Target, a cupin domain-containing protein: MKFIRLYSGDDGQSHFEELERSEGSALFSKLESATAVVFKNDPAPHLVEWHPAPRRQYMITLSGSVDIRIADGTVKTFGPGDVLLAEDLTGQGHTAVAKNWVRAFVHLD

Starting design, an 87-residue minibinder: GFEDLSPAQQKFMNNNIREDLEERIEGTKNGIEGLKQQIEENKQALAKESSEQKAAKIRKIISGKTAALAKAQQNLARLQEDLKQYQ

Predicted complex (target, then binder):
């Protein structure tokens, strides 16, 4: 299971950070406020060009997968049960390549 | 595929694609404004900085953010062009 933070660096580019990976982490027990949840099935197109996150949000893959690419060429794949905290609100952002991707977005404010 | 969907299903999917594009356009615009503000803040900090080592770091930050701003503006234009297909 991946739990990854995507954020804007001082270089104006998105970066990945692995979030807490240990059992009993405060991250998994922390209550967070959310404003909305939306479930999406994106059948096509499978490529989303460079964009930043529209807001702070969790993305949780329910089925299929998405490949998230950042400017340095690093790609991470988010399959079922993987979580992305998308916070790259500024800069060039990332691309997404989806394969039968069903996901939930949880909006944070 | 899309052509196998009913007219109502096609309309529903096109609306979802359009809404996703509009959301990304809004986010990209906000990101551009954020970069502009950060560049201005760093320019002001540079003008007040007396340490050459610290000034060099600030110049690098400005340079990186300026390059990212240019790419974000290009991406905005592309997204706005893409949106025309779903209006």

All structures and outcomes below were computed by a structure prediction model rather than measured, and real binding may differ.

The binder laid two helices across a site made largely of target loops. From helix 1, D20 and E23 formed salt bridges with target K40 and R55, while M13, R24, T28 and L35 rested against a surface formed by target P43, V48, H51, P52 and G91. Helix 2 ran past target D10, G12, Q92, W50 and E49. Each variant carried one mutation in the binder and was compared with the reference, meaning the best design up to that point, initially the starting design.

## Variant 1: position 65

K to I at position 65 was predicted to weaken binding. In the reference, this helix 2 lysine lay against target D10, but with isoleucine the binder could not be placed reliably. A branched hydrocarbon may be a poor neighbour for an acidic loop that suits a flexible, positive side chain. K65 was kept.

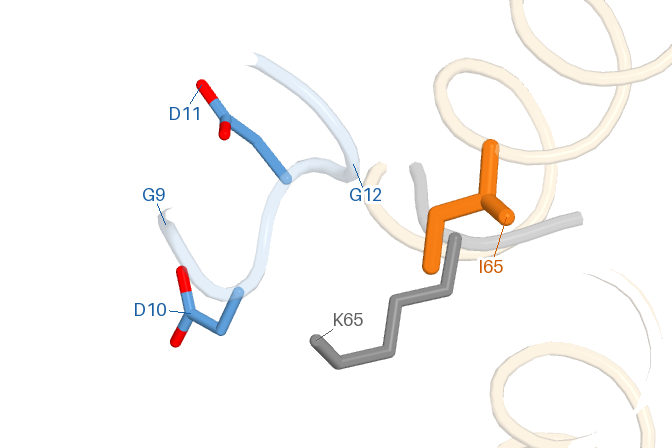
K to I at position 65, with the old side chain in gray, the new one in orange and target G9, D10, D11 and G12 in blue. In every panel, a dashed line is a polar contact in that particular model; the discussion ignores those that don't recur across predictions.

## Variant 2: position 78

Predicted binding was essentially unchanged by R to K at position 78, in helix 2. The arginine had leaned on target E49 and hydrogen-bonded to the backbone of target W50. Lysine held no consistent contact, and binder E23 also lost its packing against target R55. These contacts apparently contributed little, and the reference stood.

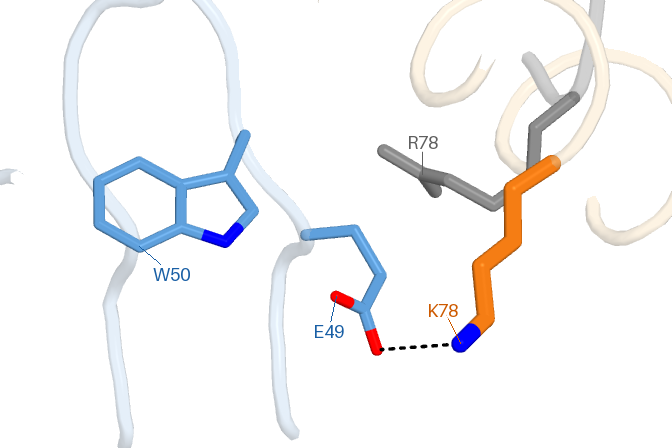
R to K at position 78, beside target E49 and W50.

## Variant 3: position 27

G to A at position 27 was expected to help greatly. The helix 1 glycine had only grazed target P52, P54 and L89, whereas alanine sat against P54. Elsewhere, binder R78 gained a salt bridge with target E49, and binder E23 lost its packing against target R55. The added methyl group probably filled a gap beside the proline ring, and alanine also favors a helix more than glycine does. This variant became the reference.

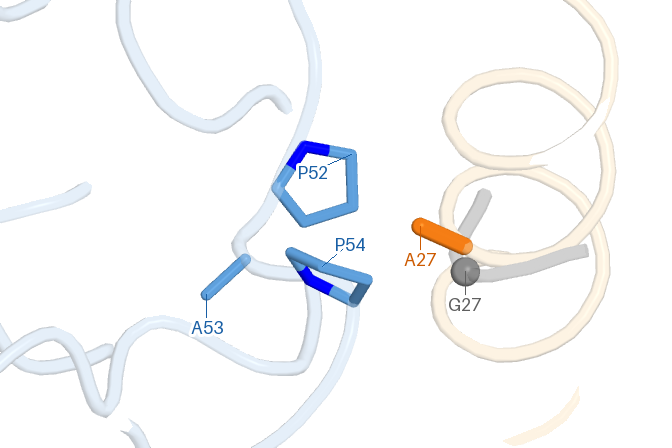
G to A at position 27, with target P52, A53 and P54.

## Variant 4: position 23

E to D at position 23 was predicted to weaken binding sharply. From helix 1, glutamate had lain along target P54 and formed a salt bridge with target R55. Aspartate lost the bridge and scarcely reached the proline. Because the charge was the same, the likely cause was a side chain one carbon too short. E23 was retained.

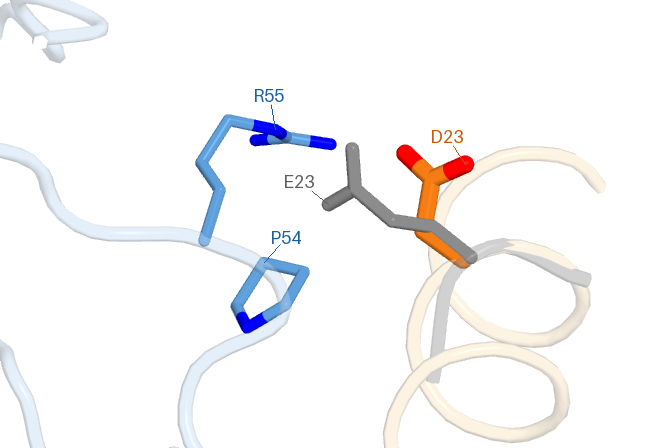
E to D at position 23, near target P54 and R55.

## Variant 5: position 35

The mutation L to Y at position 35 was expected to hurt badly. Leucine, on helix 1, had rested against target G91, and the tyrosine variant gave no dependable bound arrangement. A contact with glycine brings a side chain close to the target's backbone, possibly too close for a rigid aromatic ring. The mutation was dropped.

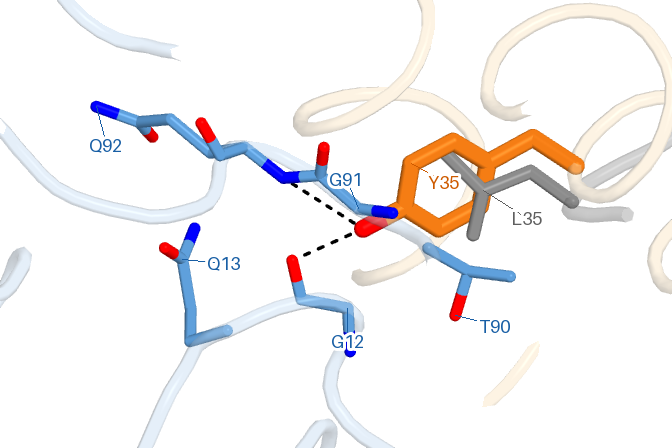
L to Y at position 35, with target G12, Q13, T90, G91 and Q92.

## Variant 6: position 47

A to E at position 47 was expected neither to help nor to hurt. Neither side chain made a steady contact with the target from this part of helix 1, so the new charge presumably had nothing to act on. The reference did not change.

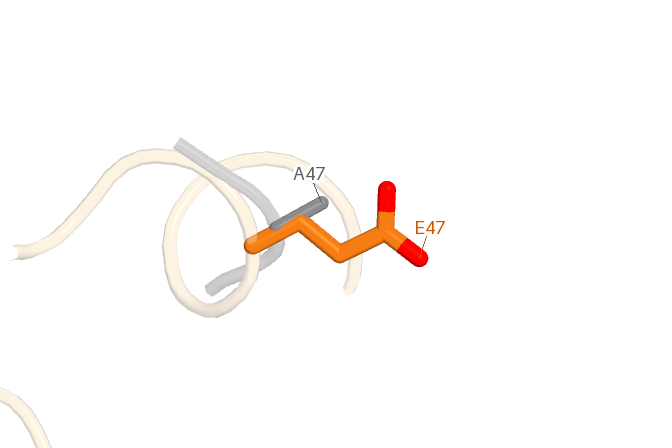
A to E at position 47, with no target residue near enough to be drawn.

## Variant 7: position 35

With L to Q at position 35, predicted binding stayed about level. Glutamine replaced leucine's packing against target G91 with a hydrogen bond to that residue's backbone, while the salt bridge between binder R78 and target E49 disappeared. The position evidently tolerated a flexible polar side chain, but the new bond brought no net gain, and the mutation was not adopted.

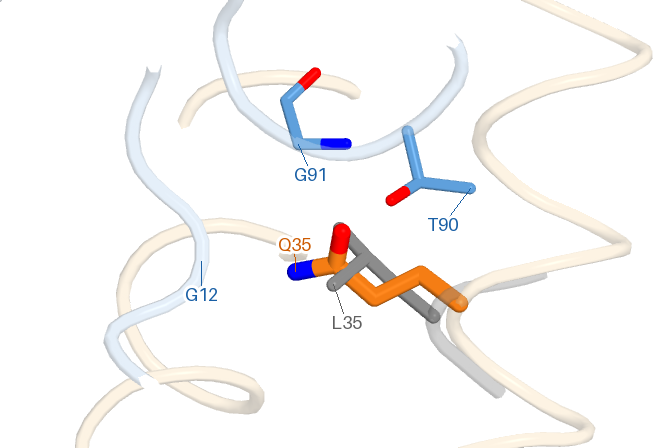
L to Q at position 35, alongside target G12, T90 and G91.

## Variant 8: position 68

Much weaker binding was predicted for A to N at position 68. The helix 2 alanine had sat directly against target G12, and with asparagine the model found no trustworthy placement for the binder. The helix probably passed too near the target here to admit a larger, polar group. A68 stayed.

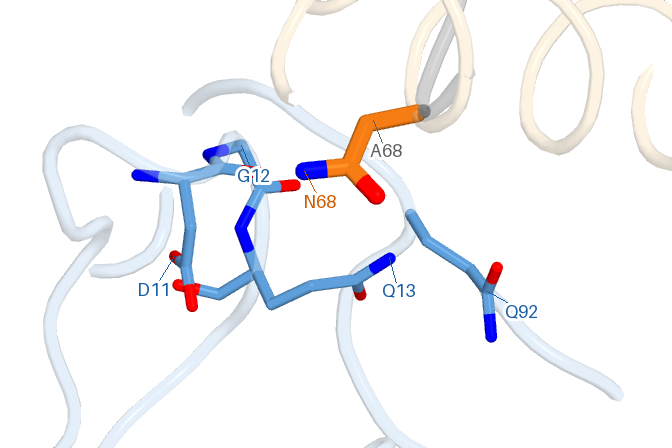
A to N at position 68, with the variant laid onto the reference's pose beside target D11, G12, Q13 and Q92.

## Variant 9: position 78

R to M at position 78 made no appreciable difference to predicted binding. In the current reference, arginine both lay against target E49 and formed a salt bridge with it, whereas methionine only brushed it. Together with the lysine variant, this suggested that the interface depended little on R78. The reference was retained.

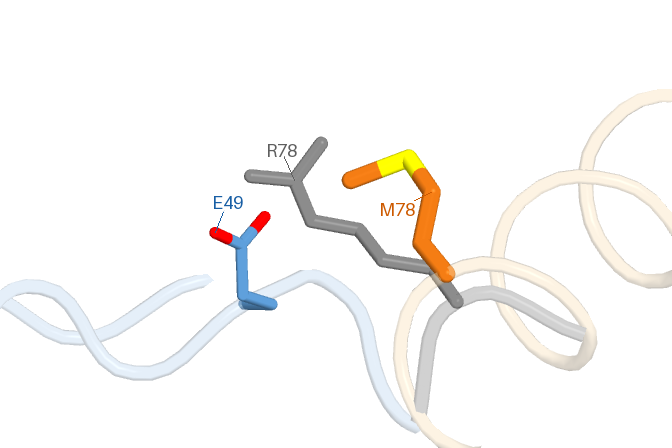
R to M at position 78, next to target E49.

## Variant 10: position 75

N to H at position 75, in helix 2, was expected to leave binding much as it was. Asparagine made only glancing contact with target W50 and Q92 in the reference. Histidine settled against both and hydrogen-bonded to Q92. The contacts did not explain why this closer fit earned nothing, and N75 was kept.

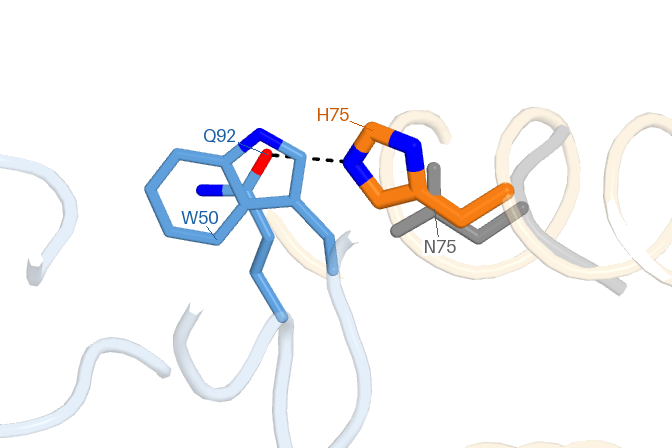
N to H at position 75, with target W50 and Q92.

## Variant 11: position 35

L to H at position 35 was predicted to weaken binding severely. Where leucine had fitted against target G91, histidine left the binder's placement uncertain, as tyrosine had. Since glutamine was tolerated, the rigid ring was a likelier cause than polarity. The mutation was discarded.

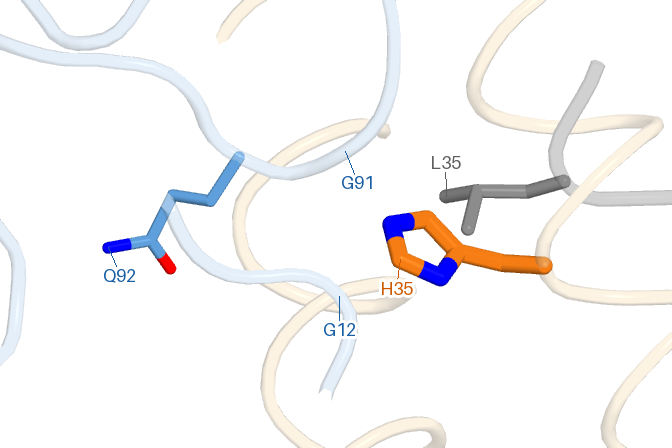
L to H at position 35, near target G12, G91 and Q92.

## Variant 12: position 82

D to K at position 82 was predicted to strengthen binding. The aspartate, late in helix 2, had no stable contact with the target. Lysine just reached target E49, while binder R78 lost its salt bridge to that residue. With so little direct contact, the benefit may have been electrostatic, a negative charge near E49 giving way to a positive one. The variant, carrying A27 and K82, became the reference.

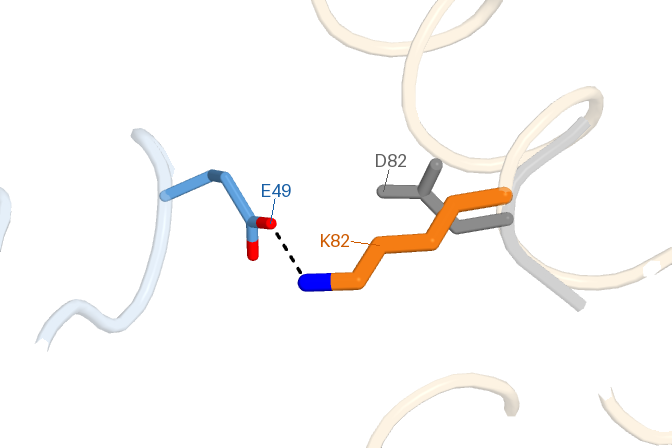
D to K at position 82, with target E49.

## Variant 13: position 13

Little change in binding was expected from M to E at position 13. Methionine, early in helix 1, had rested on target P43, and glutamate kept no lasting contact. That hydrophobic contact seemed dispensable in this reference, but removing it offered no advantage, so M13 remained.

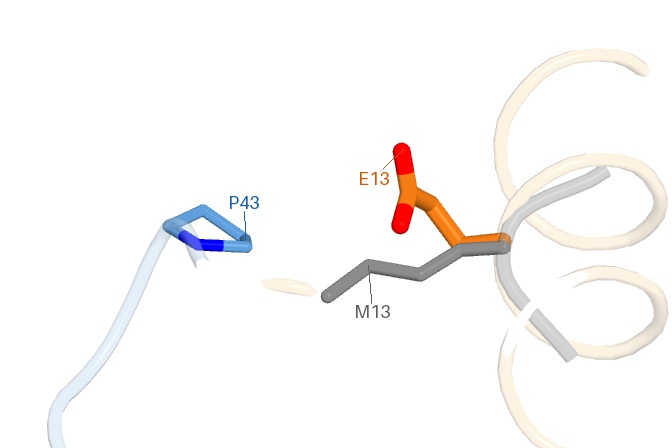
M to E at position 13, beside target P43.

## Variant 14: position 28

T to W at position 28 was expected to hurt considerably. Threonine, in the middle of helix 1, had lightly touched target H51 and P52, and the tryptophan variant could not be positioned with confidence. Light contact need not mean spare room, and the large indole probably could not fit between the helix and this loop. T28 was kept.

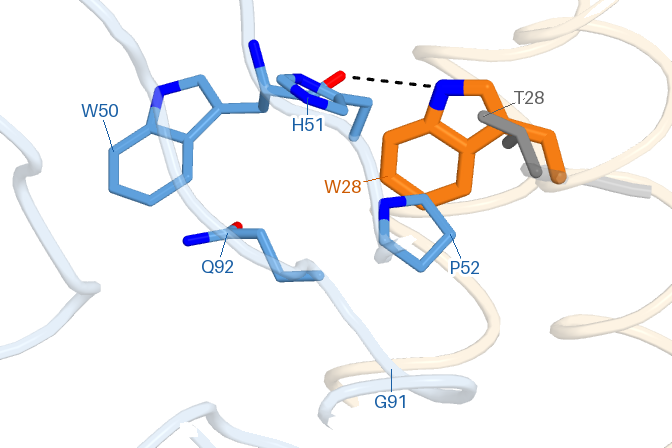
T to W at position 28, with target W50, H51, P52, G91 and Q92.

## Variant 15: position 35

Stronger binding was predicted for L to T at position 35. Threonine exchanged leucine's packing against target G91 for a hydrogen bond to its backbone, and binder Q38 came to rest on target T90. Glutamine had bonded to the same backbone without benefit, so the bond alone was an unlikely explanation. The shorter threonine may have let the helix settle nearer the loop. T35 joined A27 and K82 in the new reference.

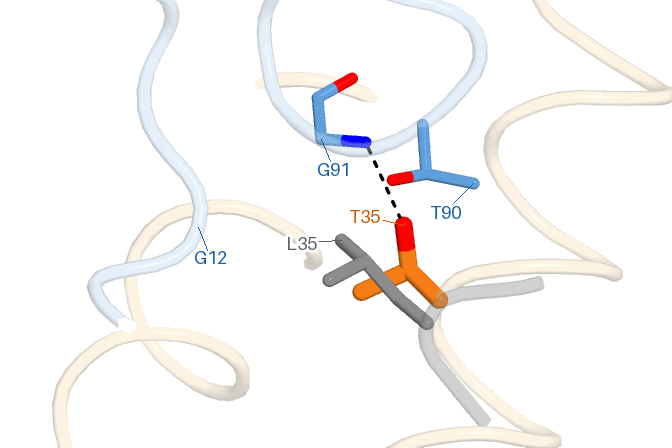
L to T at position 35, near target G12, T90 and G91.

## Variant 16: position 24

R to N at position 24 was expected to help. The helix 1 arginine had lain across target V48 and H51, and asparagine kept only the H51 contact. New packing appeared toward the binder's N terminus, however, with L5 and F12 meeting target P43 and M13 meeting target D42. Removing the long side chain may have allowed that end of the binder to seat more closely. N24 was carried forward into the reference.

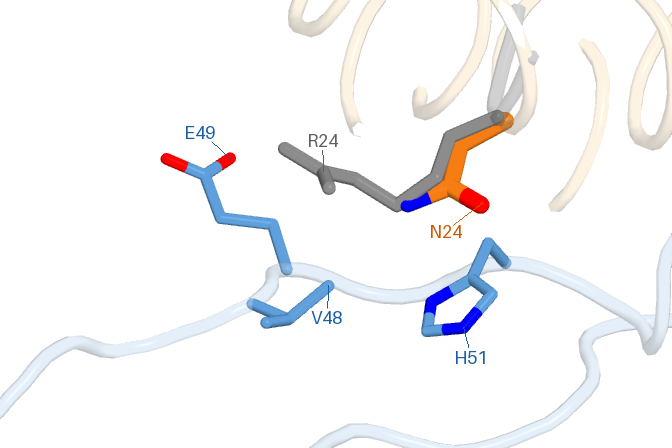
R to N at position 24, with target V48, E49 and H51.

## Variant 17: position 71

K to A at position 71 was predicted to be roughly neutral for binding. Both side chains lay against target Q92 from helix 2, which suggested that the contact needed neither lysine's length nor its charge. The reference was left as it was.

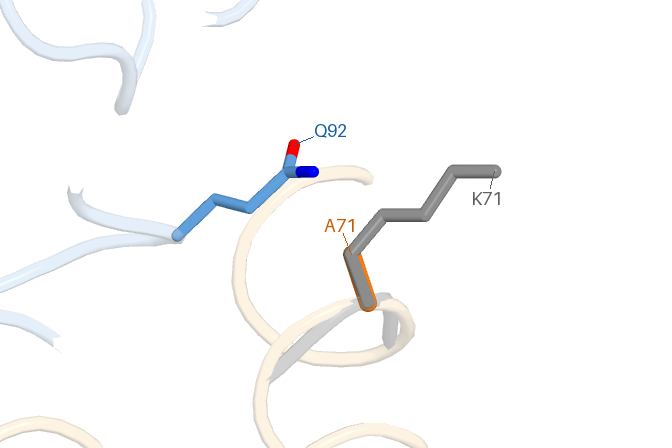
K to A at position 71, beside target Q92.

## The best design and what the target favors

The best design overall was variant 16: GFEDLSPAQQKFMNNNIREDLEENIEATKNGIEGTKQQIEENKQALAKESSEQKAAKIRKIISGKTAALAKAQQNLARLQEKLKQYQ

It combined R to N at position 24, G to A at position 27, L to T at position 35 and D to K at position 82. It was predicted to bind far more strongly than the starting design, and its interface was modelled with confidence. In this complex, binder K82 formed a salt bridge with target E49. Binder N16 hydrogen-bonded to target D42 and the backbone of N41, while binder M13 and I17 lay against target H46.

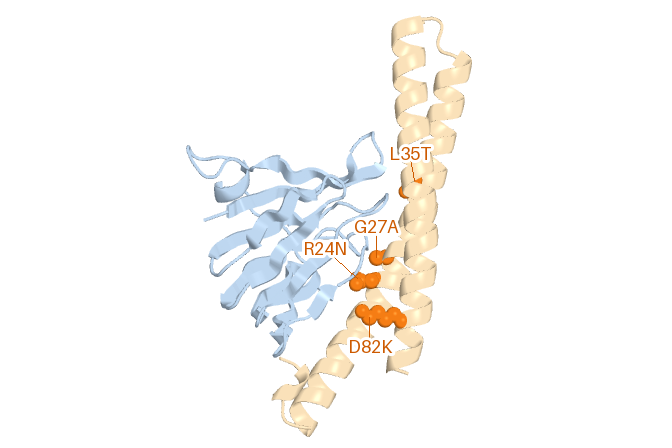
The whole final complex, with the target in pale blue, the binder in pale orange and the side chains that differ from the start as orange spheres.

The predictions favored compact side chains where the helices passed close to the target. These were alanine at binder position 27 against target P54, alanine at 68 against target G12, threonine at 35 bonded to the backbone of target G91, and asparagine at 24 against target H51. They also favored long side chains of complementary charge, namely glutamate at 23 for target R55, lysine at 65 beside target D10 and lysine at 82 near target E49. Binder D20 paired with target K40 in both the starting and final designs, but was never varied. Positions 13, 47, 71, 75 and 78 tolerated the substitutions tried, even where individual contacts were gained or lost.

The choices to avoid, on these predictions, were aromatic rings at binder position 35, tryptophan at 28, the bulkier asparagine at 68, a shortened acid at 23, isoleucine at 65 and glycine at 27.